# A nanobody against GldC: a review of the interface

Target, the bacterial gliding motility protein GldC: MMKKTRITIDVTLDKNHVPDQLSWSAPDGGIDKQETHAMFLSTWDKQAQESARIDLWTKEMPVDQMRVFVHQTLVGIRNSYMKATQDVEMGEAFQQFCDYFSSEHKLGKAQKTKDSN

Starting nanobody (VHH), 120 residues: QVQLQESGGGSVQAGGSLRLSCVASGSIGNIGDMDWYRQAPGKQRELVAGITLVLIAIYGDFVKGRFTISRDNAKNTVYLQMDSLKPEDTAVYYCAAEIYRYVTGVEIYWGHGTQVTVSS

Predicted complex (target, then binder):
């Protein structure tokens, strides 16, 4: 039995065609026009064996939040890579870079009280 | 503190069914993927099934349509319906959740596991 599901991305552009608002929906997941400020999308063209990427962020996305977003994205990609390939050695090396990225940008050091719970 | 609590394990005859549940609780923030893994004695832990926050599922090759993963985002709960069970499905089944936090980054939390025993 085949099921179809839909993920929708809505981009509101200003007069210079720069993203002003981003939102997304996935009704099967209970997500309806959830606002966001950044979205990275990578698709795989099977015949060309190439990726196509659409990376969006609003003009109000702060640089410090972009760093956090990129770090979380890297860890998520590492986790998905591990699920798809079971490549433990590369997964560990990948995590080491994620940890390096976080340390070099001092992510998490300003939020000490949240760690205690 | 995030806690994952599995339930629904037990003993069943070959050909039978079991339904596993796992509830995430505590300071959970945003949950990404929720997964089921299993580990039999002397073997490596292996992915049984995973499901995204938008309810798109993946399965390990050995499942061959016998198991169905599902998820209720409002309850932070993932389920595994296990049908047509075989003795080789005997293992401890673990729930895992990918948790996104600003302070600590991204972590995978694991439950304590629930035993599934399938006798011939």
């Amino acid at each position: 039995m085949m099921k179809k599901t839909r993920i929708t991305i809505d981009v509101t552009l200003d007069k210079n065609h720069v993203p002003d608002q981003l939102s997304w929906s996935a009704p099967d997941g209970g997500i309806d026009k959830q606002e966001t400020h950044a979205m990275f999308l990578s698709t795989w063209d099977k015949q060309a064996q190439e990726s196509a990427r659409i990376d969006l962020w609003t003009k109000e996305m702060p640089v410090d939040q972009m760093r956090v977003f990129v770090h979380q994205t890297l860890v998520g990609i590492r986790n998905s890579y591990m699920k798809a390939t079971q490549d433990v050695e590369m997964g560990e090396a990948f995590q080491q870079f994620c940890d390096y990225f976080s340390s070099e940008h001092k992510l998490g050091k300003a939020q000490k009280t949240k760690d205690s719970n | 503190q995030v806690q994952l609590q599995e339930s629904g394990g037990g003993s069943v005859q070959a050909g039978g069914s079991l339904r596993l549940s796992c509830v995430a609780s505590g300071s959970i923030g945003n949950i990404g993927d929720m997964d089921w893994y299993r580990q039999a004695p002397g073997k490596q832990r292996e992915l049984v099934a995973g499901i995204t926050l938008v309810l798109i599922a993946i399965y390990g090759d050995f499942v061959k349509g016998r198991f169905t993963i599902s998820r209720d985002n409002a309850k932070n709960t993932v389920y595994l319906q296990m049908d047509s069970l075989k003795p080789e499905d005997t293992a401890v089944y673990y729930c895992a959740a990918e948790i996104y936090r600003y302070v600590t980054g991204v972590e995978i939390y694991w439950g304590h596991g629930t035993q599934v025993t399938v006798s011939s």

Residues are numbered sequentially along each chain, with no antibody numbering scheme. The site includes a helical stretch of the target from V68 to K83, a patch around the strand residue W24, and a lysine-rich segment from G108 to K112. The binder's CDR1 reaches target K83, CDR2 covers the W24 patch, and CDR3 lies along the helix and extends to target Q111.

All structures are predicted, and every effect described rests on a model's assessment of the interface, not on measurement. Each candidate is compared with the parent sequence, meaning the best design up to that point.

## CDR1 and the CDR3 tip

The first candidate carries D35→W/T104→Y, and the modelled interface deteriorates sharply. In the parent sequence, binder D35 forms a salt bridge with target K83, while T104 has no consistent partner. The candidate cannot be placed reliably on the target, so its contacts are unknown. Trading a charged anchor for a bulky ring is a plausible cause, but this pair alone cannot separate the swaps.

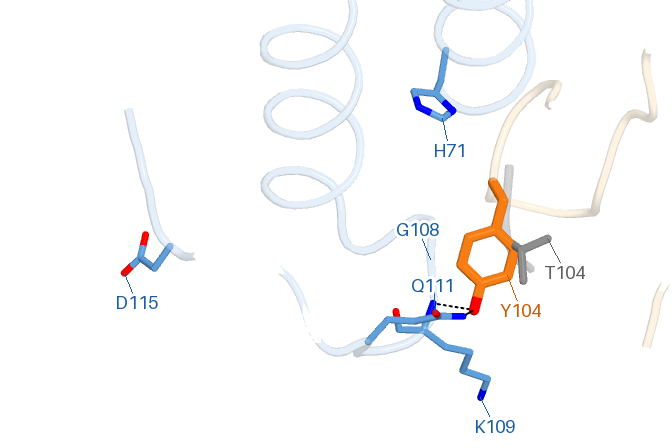
T104→Y near target H71, G108, K109, Q111 and D115, with the old side chain in gray, the new one in orange and target residues in blue. Only one of the repeated predictions is pictured each time, with dashes for its possible hydrogen bonds; only those that persist from model to model count as bonds in the text.

With V103→D in CDR3, predicted binding is improved. The valine rests against target Q111, whereas the aspartate only grazes G108 and Q111, so direct contacts do not explain the gain. A negative charge may simply suit this lysine-rich stretch of the target. This candidate becomes the parent sequence.

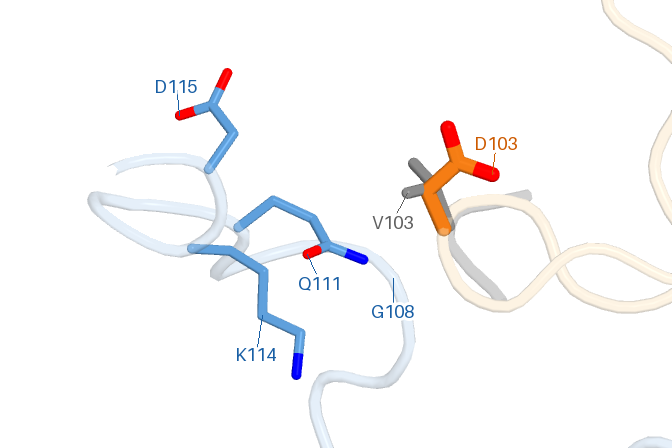
V103→D beside target G108, Q111, K114 and D115.

## The target helix and the W24 patch

The pair D33→V/V106→I is disfavored by the calculation. In CDR1, valine gives up the aspartate's salt bridge to target K83 and hardly reaches the lysine. In CDR3, isoleucine keeps the contact with target V75 but loses Q72. Binder E98 trades its packing on target N79 for a salt bridge with K83, and D103 gains a backbone hydrogen bond to target S102. These additions evidently fall short, and either swap could be responsible.

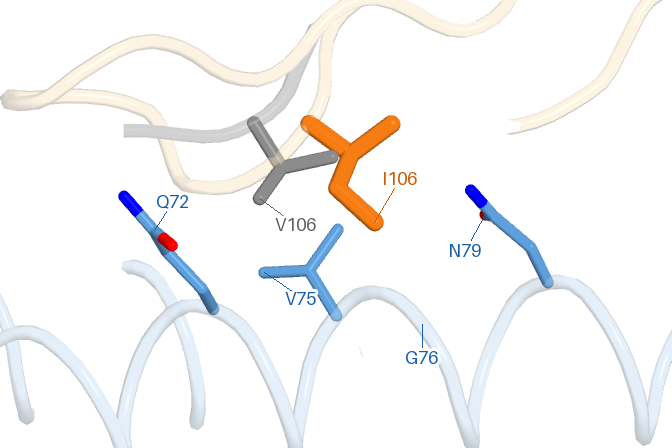
V106→I with target Q72, V75, G76 and N79.

L53→M in CDR2 leaves predicted binding essentially unchanged. Both side chains lie against target W24, which suggests that the indole ring accepts either flexible hydrophobic partner. The parent sequence keeps its leucine.

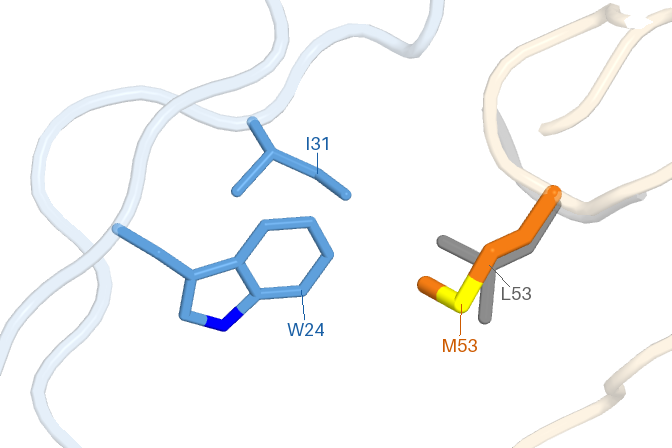
L53→M next to target W24 and I31.

For Y100→M in CDR3, the modelled interface deteriorates. Methionine still contacts target Q72, and binder D103 gains a backbone hydrogen bond with target G108, but E98 no longer packs against target N79. The flat, rigid tyrosine may seat the loop on the helix better than a flexible chain can.

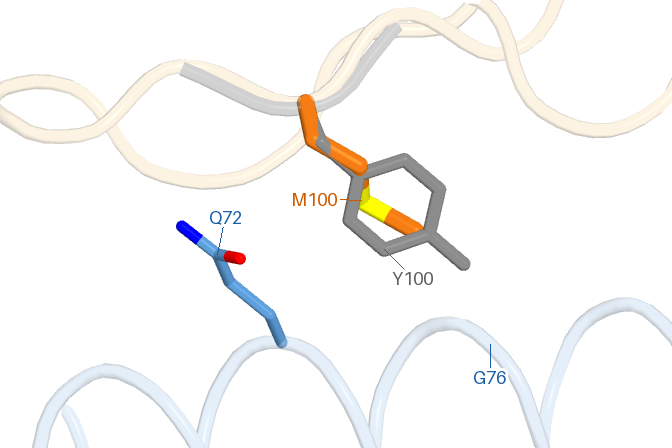
Y100→M by target Q72 and G76.

Predicted binding is reduced by D33→A. The salt bridge to target K83 disappears, and alanine makes only a marginal contact in its place. Because this swap stands alone, it shows that position 33 matters, probably by giving the lysine's charged end a polar partner.

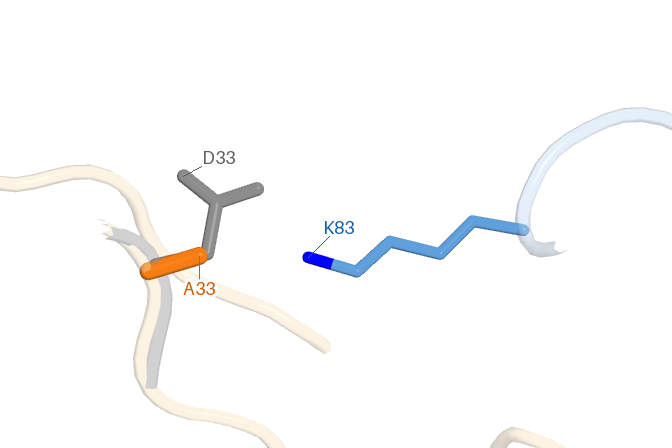
D33→A facing target K83.

The calculation disfavors I58→G/I108→S. In the parent sequence, I58 of CDR2 leans on target K83 and I108 of CDR3 on target N79. Glycine keeps no steady contact, and serine scarcely meets N79. Both swaps remove packing surface from the same end of the helix, and their shares of the loss are unknown.

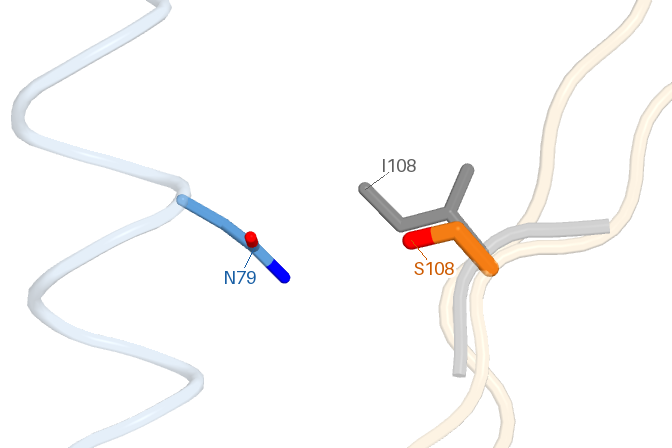
I108→S alongside target N79.

With L55→F/Y102→R, the modelled interface deteriorates. Phenylalanine in CDR2 extends the leucine's contact with target D28 to include G29. Arginine in CDR3, however, abandons the tyrosine's packing on target V68 and just brushes Q72, while binder E98 loses its packing on target N79. A charged side chain is a poor match for valine, though the larger ring at position 55 could also contribute.

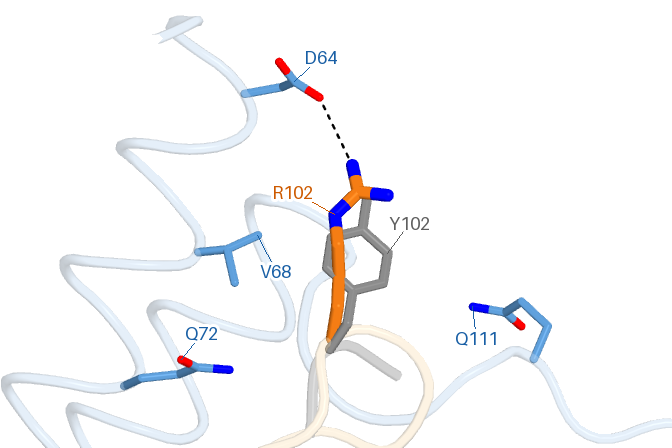
Y102→R among target D64, V68, Q72 and Q111.

D33→S gives no appreciable change in predicted binding, and the parent sequence stays as it is. The serine hydroxyl forms a hydrogen bond with target K83 in place of the salt bridge. Set beside the alanine result, this suggests that position 33 needs a polar partner for the lysine, but not necessarily a charged one.

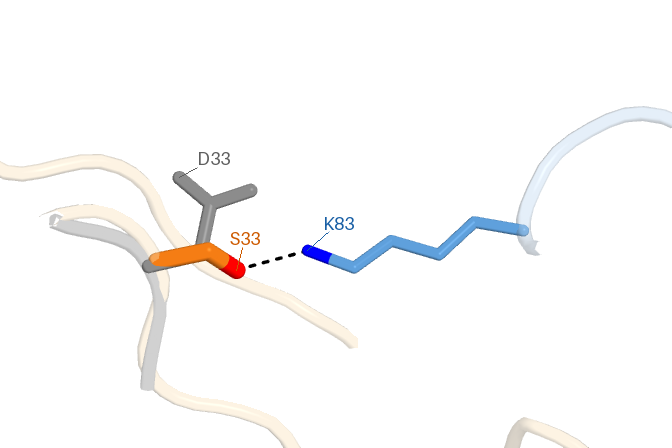
D33→S opposite target K83.

## The middle of CDR3 and its CDR2 neighbors

R101→S is favored by the calculation. Arginine and serine both hydrogen-bond to target Q72 through the backbone, so the long side chain is not needed for that link. The gain appears next door, where binder Y102 acquires a hydrogen bond to target Q111. Removing bulk or positive charge may let the loop settle nearer the lysine-rich segment. The parent sequence now carries S101 as well as D103.

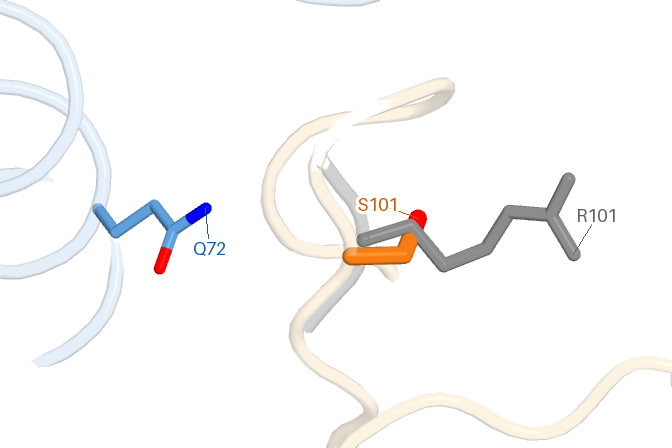
R101→S close to target Q72.

After Y100→L, predicted binding is greatly reduced. Leucine still touches target Q72, but binder E98 loses its packing on target N79 and S101 loses its backbone hydrogen bond to Q72. As with methionine, the local contact survives while nearby ones fail. This supports the idea that tyrosine's shape positions the surrounding loop.

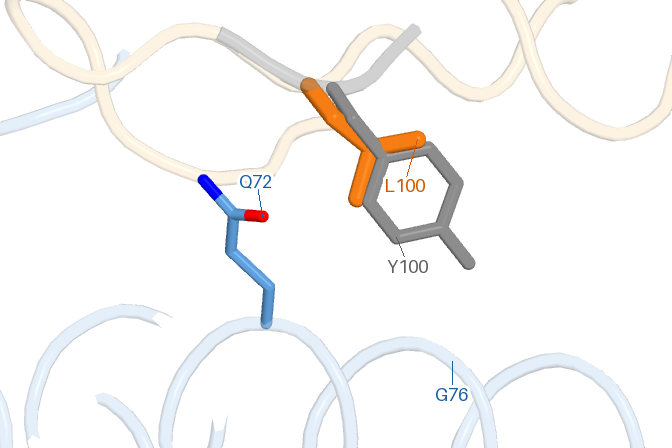
Y100→L with target Q72 and G76.

The candidate I56→R/S101→M is disfavored by the calculation. Arginine in CDR2 replaces packing against target T5 with a hydrogen bond, and binder V54 picks up a contact with target I7. Methionine at 101 loses the backbone hydrogen bond to target Q72 and makes little contact there. The added CDR2 contacts do not yield a net gain, and neither swap can be blamed alone.

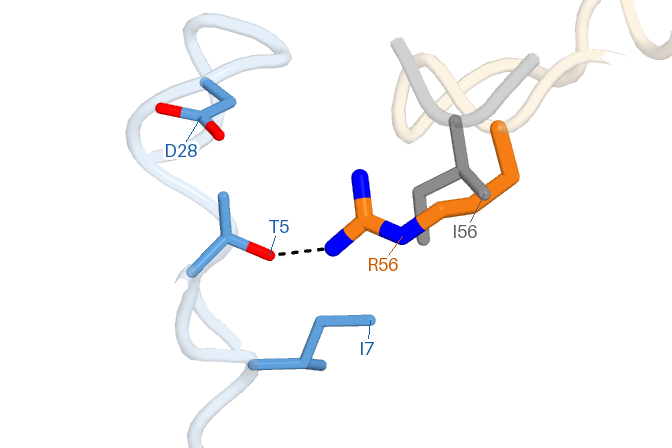
I56→R near target T5, I7 and D28.

Predicted binding holds about level with Y102→H, so tyrosine is retained. Histidine gives up the packing and hydrogen bond at target Q111 and sits against V68 instead, perhaps because a smaller aromatic ring can use either surface. Binder S101 also loses its backbone hydrogen bond to target Q72, so losing that bond is not always costly.

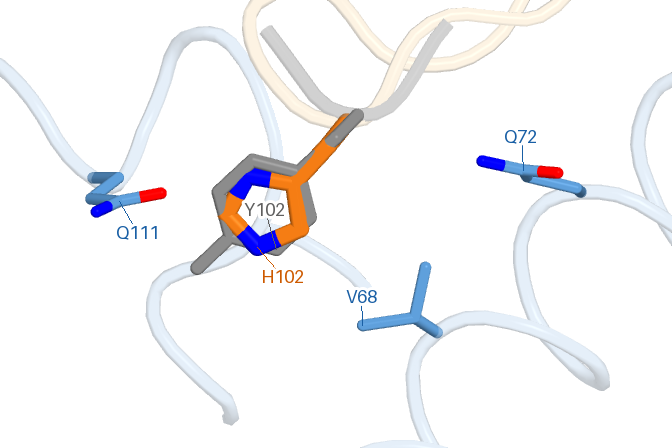
Y102→H amid target V68, Q72 and Q111.

## CDR2 and the surroundings of K83

The modelled interface deteriorates with D33→F/L53→G. Phenylalanine lies against target K83 but cannot form the aspartate's salt bridge. Glycine has no side chain to cover target W24 and only skims G29. Each swap removes an interaction that the tolerated replacements, serine and methionine, preserve in some form, so both may contribute.

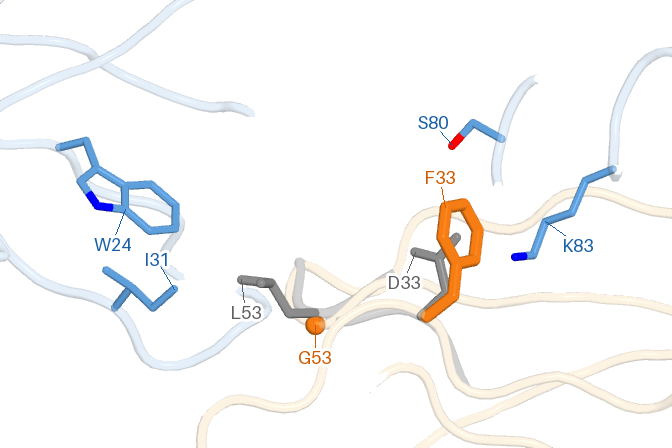
L53→G/D33→F with target W24, I31, S80 and K83.

V54→R in CDR2 is strongly disfavored by the calculation. Valine fits against target W24 and A26, whereas the arginine candidate has no reliable pose. A long, charged side chain probably cannot be accommodated in this compact hydrophobic spot.

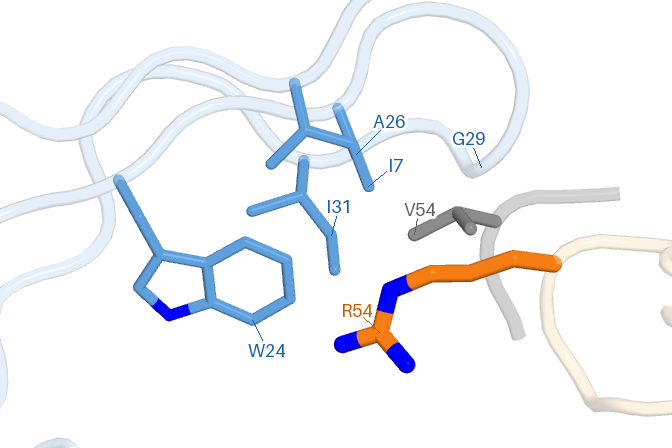
V54→R surrounded by target I7, W24, A26, G29 and I31.

With I58→E/T104→Y, the modelled interface improves. Glutamate turns a packing contact with target K83 into a salt bridge, joining binder D33 and D35 around that lysine. Tyrosine packs against target K109, where threonine only grazes G108 and K109, and binder Y102 gains a backbone hydrogen bond to target Q111. Both swaps make chemical sense, and the credit cannot be divided. They enter the parent sequence together. Since Y104 is acceptable here, D35→W is the likelier cause of the first candidate's large loss.

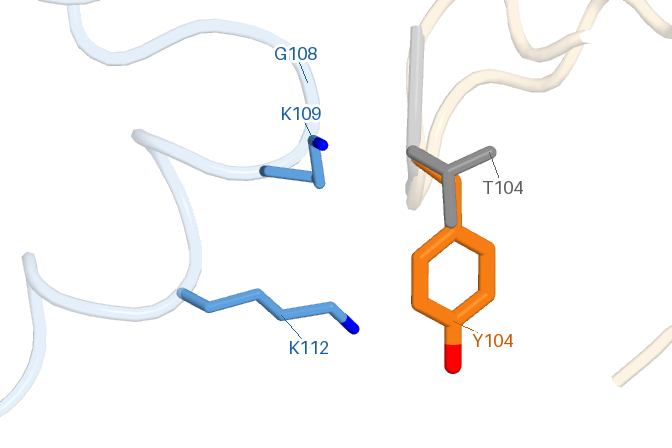
T104→Y beside target G108, K109 and K112.

Predicted binding is reduced steeply by D35→Q. Glutamine loses the salt bridge to target K83 and finds no steady partner, and a new contact between binder L53 and target I31 does not compensate. The loss occurs with D33 and E58 both present, so the charge or short reach of D35 appears to meet a need that the other acidic residues cannot.

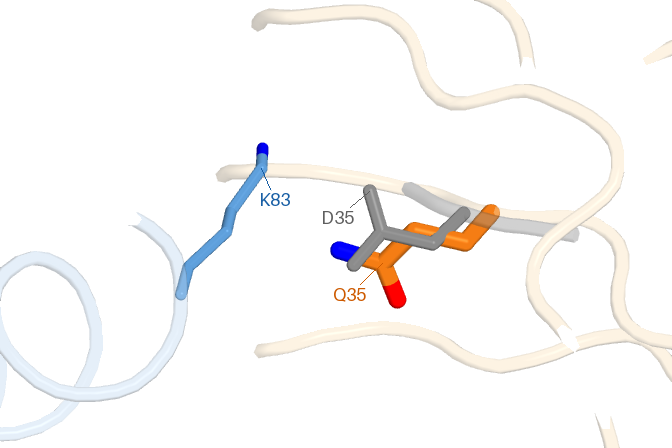
D35→Q facing target K83.

## The CDR3 tip and target K109

For Y104→G, the modelled interface deteriorates. Packing on target K109 is lost, and new contacts appear: a backbone hydrogen bond from G104 to target H71, and packing and a backbone hydrogen bond between binder D103 and target G108. Meanwhile Y102 loses its packing on target V68 and its backbone bond to Q111, and E98 loses its packing on target N79. Glycine's flexibility may let the loop shift into a less suitable arrangement.

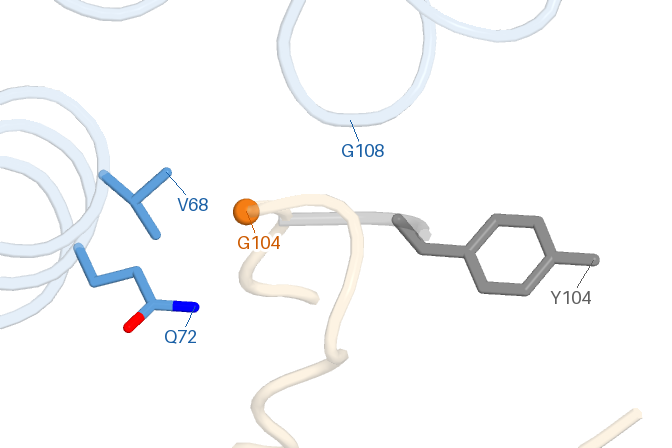
Y104→G with target V68, Q72 and G108, showing the old binder laid onto the new pose.

Y104→E leaves predicted binding about the same, and Y104 stays. Glutamate keeps the packing against target K109 and adds a salt bridge with K112, to no net benefit. Together with the glycine result, this suggests that position 104 benefits from a side chain long enough to lie along K109, whether aromatic or acidic.

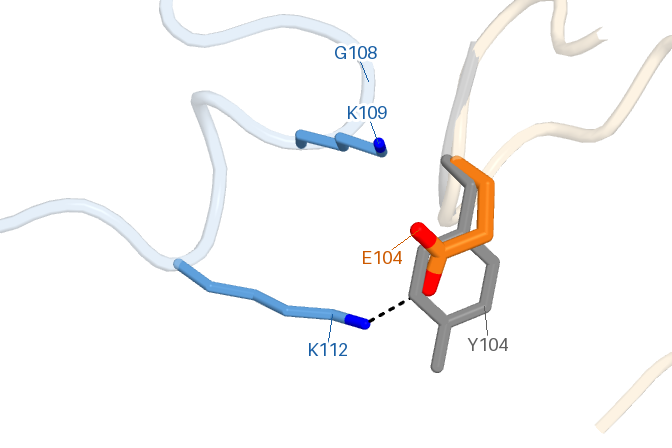
Y104→E next to target G108, K109 and K112.

## The resulting design

The best design overall carries I58→E/R101→S/V103→D/T104→Y: QVQLQESGGGSVQAGGSLRLSCVASGSIGNIGDMDWYRQAPGKQRELVAGITLVLIAEYGDFVKGRFTISRDNAKNTVYLQMDSLKPEDTAVYYCAAEIYSYDYGVEIYWGHGTQVTVSS

Its predicted binding is greatly improved over the start, although confidence in the modelled interface is only moderate. In this complex, binder D103 forms a salt bridge with target K112, and the unchanged E107 forms one with target K109.

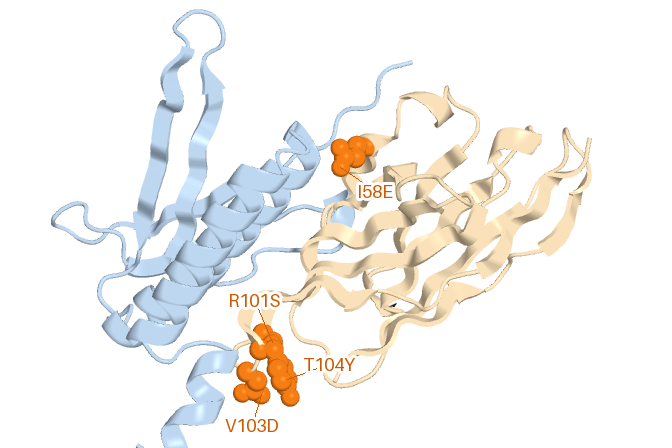
The whole final complex, with the target in pale blue, the binder in pale orange and the side chains that differ from the start as orange spheres.

## What GldC wants from a binder

The predictions favor acidic side chains around target K83. Binder D35 is the least forgiving of those examined, while position 33 accepts aspartate or serine. Glutamate at 58 is favored as part of a pair with Y104.

At target W24 and A26, the predictions favor hydrophobic packing, with valine at binder position 54 and leucine or methionine at 53. Along the helix they favor keeping Y100 against target Q72. Loss of binder E98's packing on target N79 recurs among disfavored candidates, making it a useful warning sign, though not a proven cause.

Toward target K109, Q111 and K112, the calculation favors a CDR3 with less positive and more negative charge: serine at 101 and aspartate at 103. Position 102 accepts tyrosine or histidine, and position 104 tyrosine or glutamate.

The swaps to avoid, by these predictions, are those that remove the charge of D35, put a nonpolar residue at 33, place arginine at 54, replace Y100 with an aliphatic chain, or cut position 104 back to glycine. A new hydrogen bond or salt bridge does not by itself improve the modelled interface, so each swap is best judged together with what happens to its neighbors.